The site on this target, a PAS domain-containing protein from Nisaea, poses a problem of mixed chemistry. Its helices set aspartates beside arginines and a few hydrophobic side chains, while an adjoining loop offers bare backbone. A binder has to accommodate both signs of charge and cover the nonpolar surface between them.

The target sequence: MILGHYRADHKYQRVHRHACNRAEGLLAYWHASSKDGSIPDRNAFNPHALQKWLGFISVYKYVEKLDDFVNALEGTLITQITGQDWTGKLASDVDRRFGSTFLDDLHDIRVSRAPLMDHVKIYQKDYKSATRLLLPIANKGSQEVDQVFLGLFPDWS

The starting binder, a 117-residue nanobody: QVQLQESGGGLVQAGGSLRLSCKASGIIFKPYRTTWYRQAPGKERELVALIYRRGSTYTVDSVKGRFTISRDNVQNTVYLEMNNLKPEDTAVYYCNARLSRNGPDYWGQGTQVTVSS

Residues are numbered sequentially along each chain, not by an antibody scheme. All structures and outcomes here are computed, from models of the interface, and none is measured. Each mutant carries one swap and is compared with the current lead, which at first is the starting nanobody.

The first swap is Tyr58Lys, in the binder's CDR2, where the tyrosine lies against the target's Arg96. The mutant is a far poorer predicted binder and is dropped. It has no reliable modelled pose, so its contacts cannot be read. An aromatic ring is a natural partner for arginine, and lysine probably loses that surface while bringing two positive charges together.

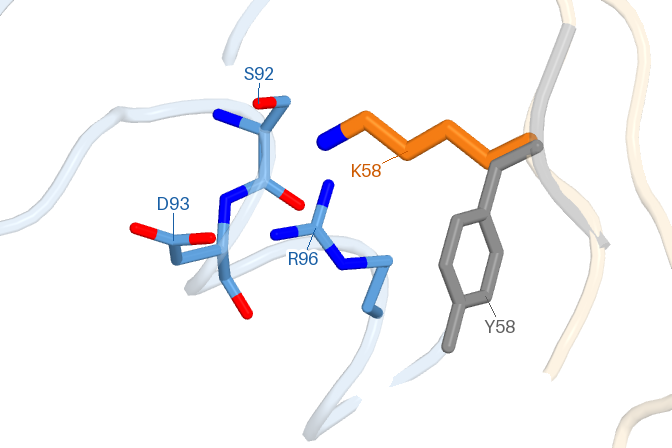
Tyr58Lys overlaid on the lead's pose near target Ser92, Asp93 and Arg96, with the old side chain gray, the new one orange and target residues blue. Here and below, any dashes link polar atoms that lie close in one sampled model; the description keeps to bonds found in a majority of the models.

Arg98Gln changes a CDR3 arginine that rests on the target's Thr101. This gives a poorer predicted binder, and the arginine stays. The placement of the complex becomes uncertain. Glutamine is polar but shorter and uncharged, so the loss may reflect reach, charge or both.

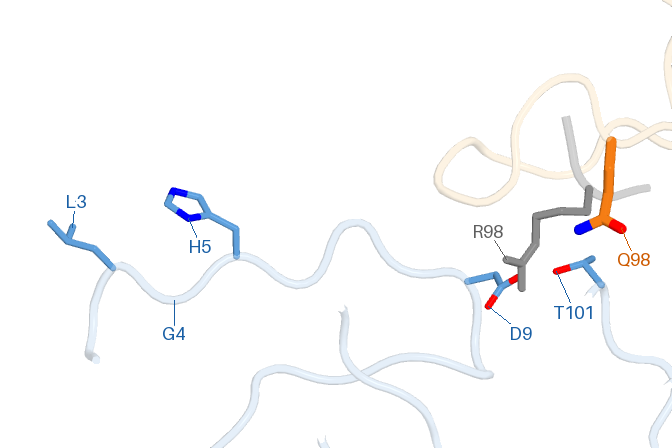
Arg98Gln with target Leu3, Gly4, His5, Asp9 and Thr101.

Back in CDR2, Tyr52Ala replaces a residue that hydrogen-bonds to the target's Asp95 and fits against Asp95, Leu103 and Asp104. The result is a far poorer predicted binder, leaving the lead unchanged. No dependable pose emerges. A methyl group can neither span those residues nor donate a hydrogen bond, which likely explains the drop.

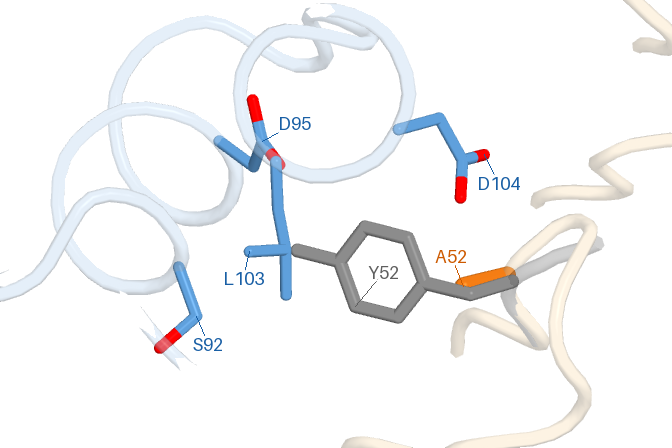
Tyr52Ala overlaid on the lead's pose, with target Ser92, Asp95, Leu103 and Asp104.

The binder's Arg101, in CDR3, touches the target's Asp105 and Leu116 and sits close to the like-charged Arg132. With Arg101Leu, predicted binding is about the same, and the swap is not kept. The leucine only grazes target Asp105. Relief from repulsion may offset the lost contact, or the side chain may simply contribute little.

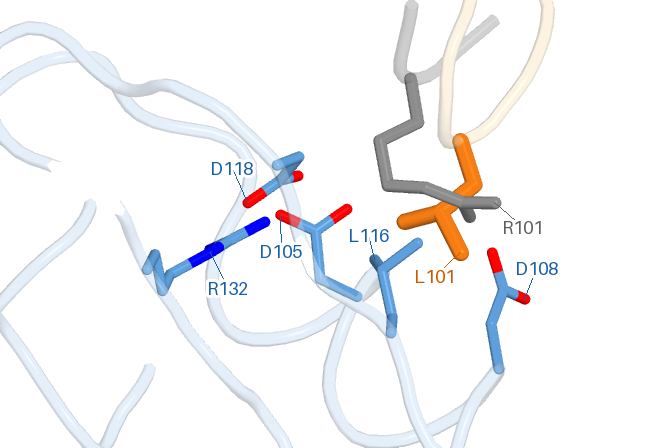
Arg101Leu with target Asp105, Asp108, Leu116, Asp118 and Arg132.

Pro104Tyr puts an aromatic ring at a CDR3 position that has no lasting contact with the target. The mutant is neither a better nor a poorer predicted binder, so proline remains. Tyrosine finds no consistent partner either, suggesting that the added surface goes unused.

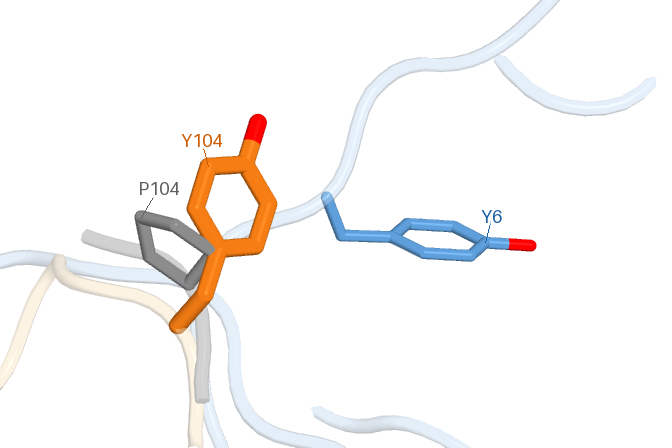
Pro104Tyr with target Tyr6.

Tyr52Arg offers a positive charge in place of the tyrosine that bonds to target Asp95 and lies along Leu103 and Asp104. It makes a far poorer predicted binder and is set aside. The model cannot place it with confidence. Although arginine could in principle pair with either aspartate, it does no more to rescue this position than alanine. The likely requirement is the tyrosine's shape, a rigid ring that covers the leucine and aims a hydroxyl at Asp95.

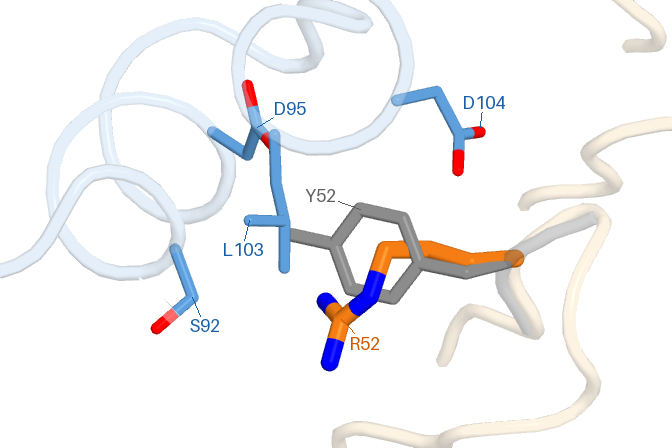
Tyr52Arg overlaid on the lead's pose, with target Ser92, Asp95, Leu103 and Asp104.

Gly103Leu adds a side chain in CDR3, where the glycine makes no regular contact with the target. A poorer predicted binder results, and glycine is retained. The mutant's pose is uncertain, and no lost contact accounts for that. The loop may need a backbone conformation that glycine adopts easily, or may lack room for leucine.

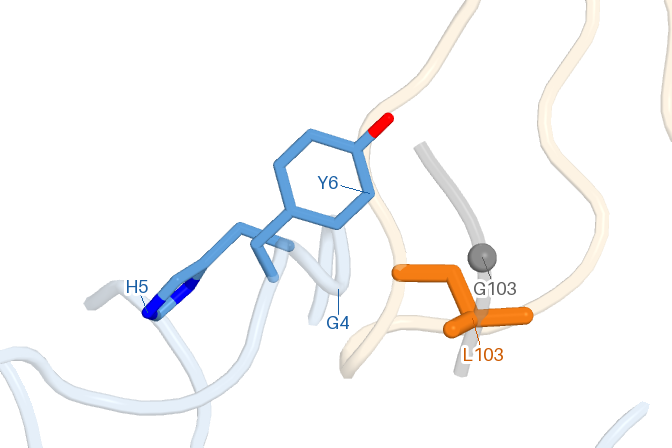
Gly103Leu overlaid on the lead's pose, with target Gly4, His5 and Tyr6.

The binder's Asp105, also in CDR3, likewise has no persistent target partner. Asp105Phe is a far poorer predicted binder and goes no further. It yields no trustworthy pose, and the interface contacts do not explain why. One possibility is that the aspartate helps hold CDR3 in shape through interactions within the nanobody.

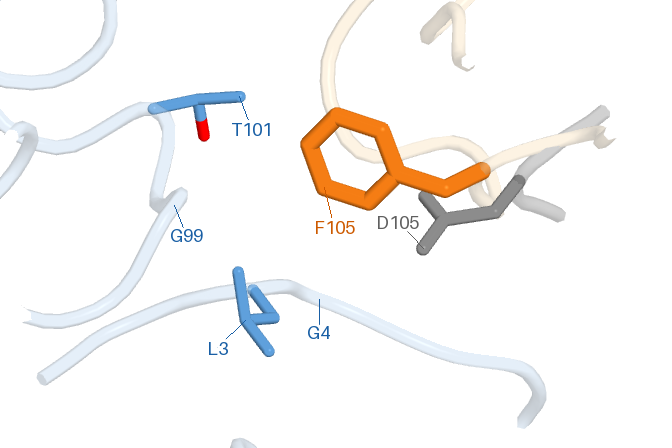
Asp105Phe overlaid on the lead's pose, with target Leu3, Gly4, Gly99 and Thr101.

Pro104Gly exchanges the binder's rigid proline, which stays clear of the target, for the most flexible residue. Predicted binding is essentially unchanged, and so is the lead. Glycine also remains out of steady contact. Since proline, tyrosine and glycine fare alike, neither size nor backbone restraint seems to matter much here.

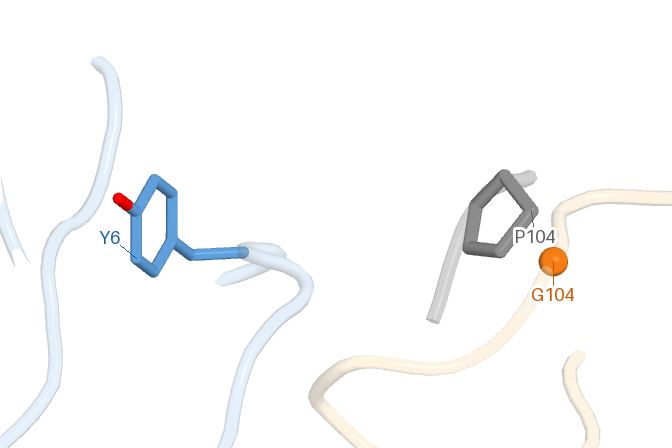
Pro104Gly with target Tyr6.

Asp105Leu tries an aliphatic side chain in place of the CDR3 aspartate, which has no settled contact across the interface. This mutant is a far poorer predicted binder, so aspartate stays. Again the pose is unresolved. Leucine and phenylalanine both remove the charge and add hydrophobic bulk, so the results suggest a need for a small polar or acidic residue without separating those properties.

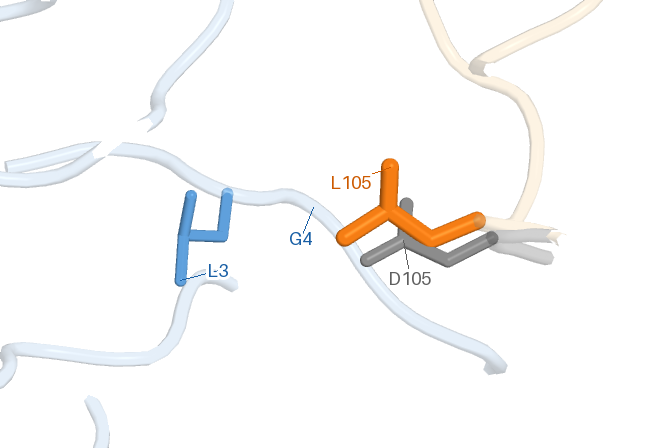
Asp105Leu overlaid on the lead's pose, with target Leu3 and Gly4.

Tyr58Trp enlarges the CDR2 ring that lies against target Arg96. The mutant is a better predicted binder and becomes the current lead. Tryptophan keeps that contact, and its broader, electron-rich face plausibly suits the arginine better, in keeping with the result for lysine. The interface also shifts elsewhere. The binder's Arg98 gains a hydrogen bond to the backbone of target Gly99, while its Arg33 leaves target Thr101. Binder Arg53 and Arg54 lose their salt bridges to target Asp104 and Asp67, respectively, so those pairings appear dispensable.

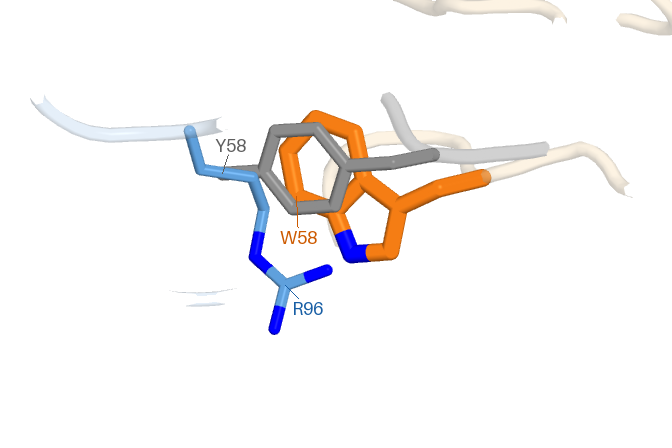
Tyr58Trp with target Arg96.

Arg33Met alters CDR1, where the arginine in the current lead hydrogen-bonds to the backbone of target Gly99. This yields a better predicted binder, and the lead now carries both Met33 and Trp58. Methionine gives up the hydrogen bond and settles along target Gly99, Ser100 and Thr101, while the binder's Arg101 loses contact with target Asp105. A flexible, neutral chain can probably follow this uncharged stretch closely without the cost of partly burying a charge.

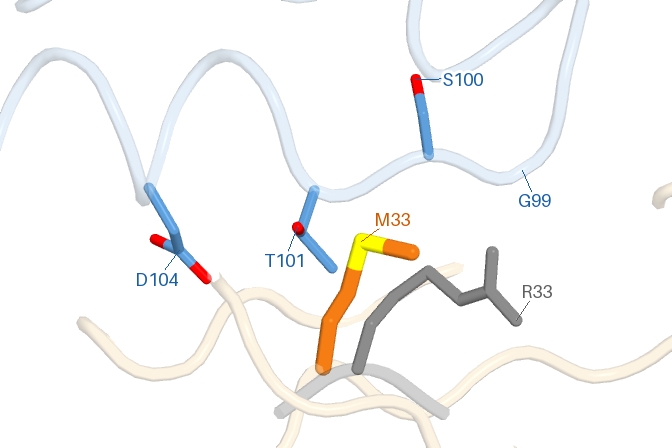
Arg33Met with target Gly99, Ser100, Thr101 and Asp104.

In CDR2, Arg54Tyr replaces an arginine that leans on the target's His107 and lies near the like-charged Arg110. The mutant is a poorer predicted binder and is not carried forward. Yet the tyrosine touches target Asp104, His107, Asp108 and Val111, with a backbone hydrogen bond to Asp104 and another hydrogen bond to Asp108. These contacts do not explain the loss. Positive charge near the helix's aspartates may be worth more than the added contact, even with Arg110 close by.

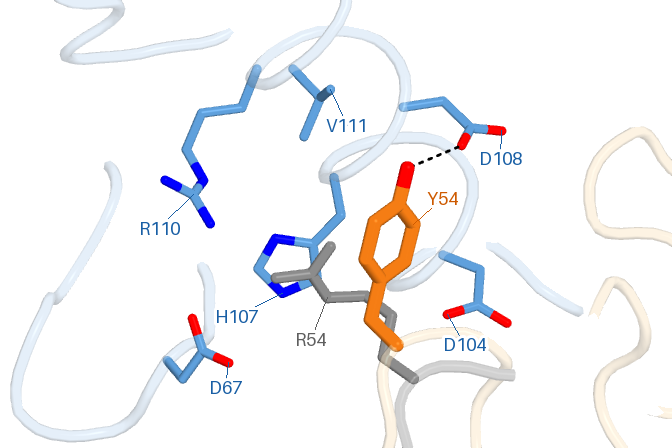
Arg54Tyr with target Asp67, Asp104, His107, Asp108, Arg110 and Val111.

Arg98Gly removes the CDR3 side chain that now both rests on target Thr101 and hydrogen-bonds to the backbone of Gly99. The outcome is a poorer predicted binder, and the lead keeps Arg98. Glycine has no sustained contact with the target. The binder's Arg54 also moves away from target Arg110, but any relief is evidently insufficient. Taken with the glutamine mutant, this suggests that the position needs arginine's length and charged, hydrogen-bonding tip.

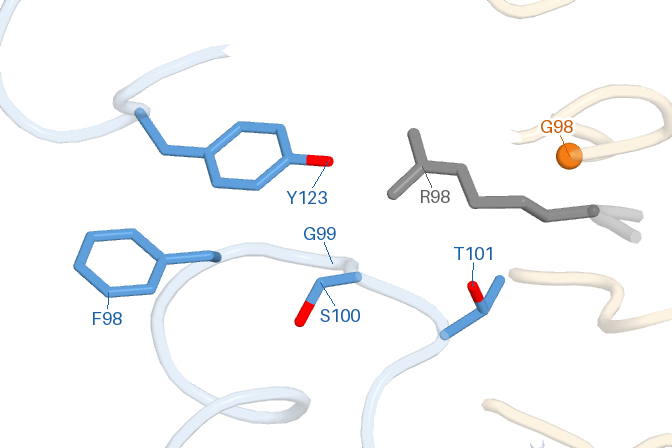
Arg98Gly with target Phe98, Gly99, Ser100, Thr101 and Tyr123.

Arg53Lys changes the kind of positive group at a CDR2 position. The arginine forms a salt bridge with target Asp108 and lies against Asp104, hydrogen-bonding to that residue's backbone and also bonding to it through its own backbone. The mutant is a better predicted binder and takes over as the current lead. Lysine keeps the salt bridge, the contact with Asp104 and the bond from its own backbone, but loses the bond to the target's backbone. No new contact explains the gain, though the slimmer side chain may fit more easily beside the helix.

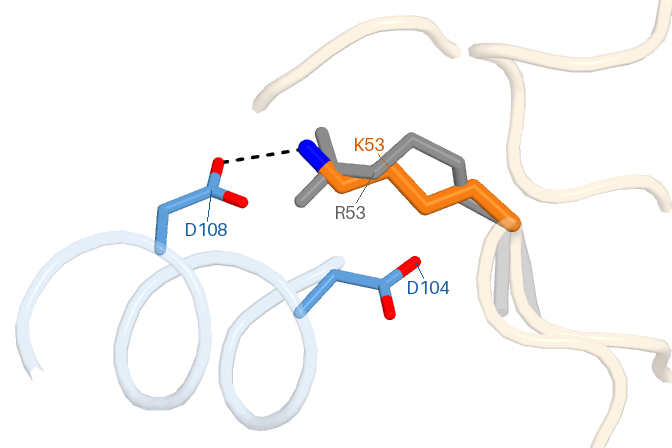
Arg53Lys with target Asp104 and Asp108.

This mutant is the best design overall. With Arg33Met, Arg53Lys and Tyr58Trp, it is a far better predicted binder than the starting nanobody, and its interface is modelled with confidence.

Its sequence: QVQLQESGGGLVQAGGSLRLSCKASGIIFKPYMTTWYRQAPGKERELVALIYKRGSTWTVDSVKGRFTISRDNVQNTVYLEMNNLKPEDTAVYYCNARLSRNGPDYWGQGTQVTVSS

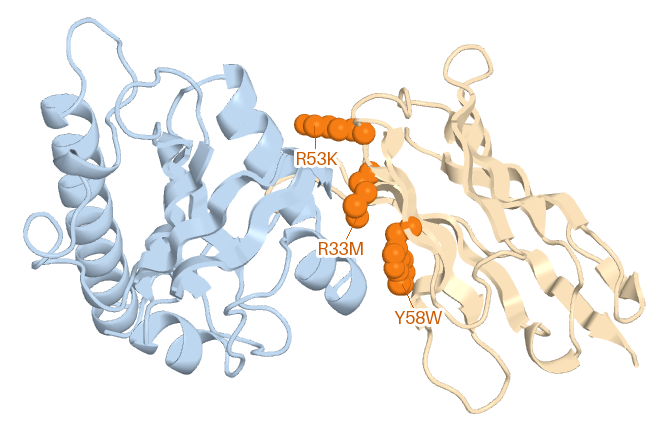
The whole final complex, with the target pale blue, the binder pale orange and the side chains that differ from the start shown as orange spheres.

The predictions favor a binder that meets this target's helices with CDR2. They call for tyrosine at binder position 52, covering target Leu103 and bonding to Asp95, and a broad aromatic ring at 58 against target Arg96, with tryptophan the best of those tried. Positive residues suit the next stretch of helix, with lysine at 53 pairing with target Asp108 and arginine at 54 beside His107. Along the target's Gly99 to Thr101, the preference is for neutral methionine at binder position 33 and arginine at 98.

In the final model, the binder's Arg101 also reaches target Thr101, Val120, Lys121, Tyr123 and Arg132, and its Asn102 hydrogen-bonds to target Asp118. Their importance is unsettled, since leucine at 101 makes little difference in the starting design and 102 is untested. Binder position 104 appears tolerant. The predictions argue against trading the rings at 52 or 58 for positive charges, replacing Arg54 with tyrosine, shortening Arg98, or putting hydrophobic bulk at the binder's Gly103 and Asp105, which seem to matter even without steady contact with the target.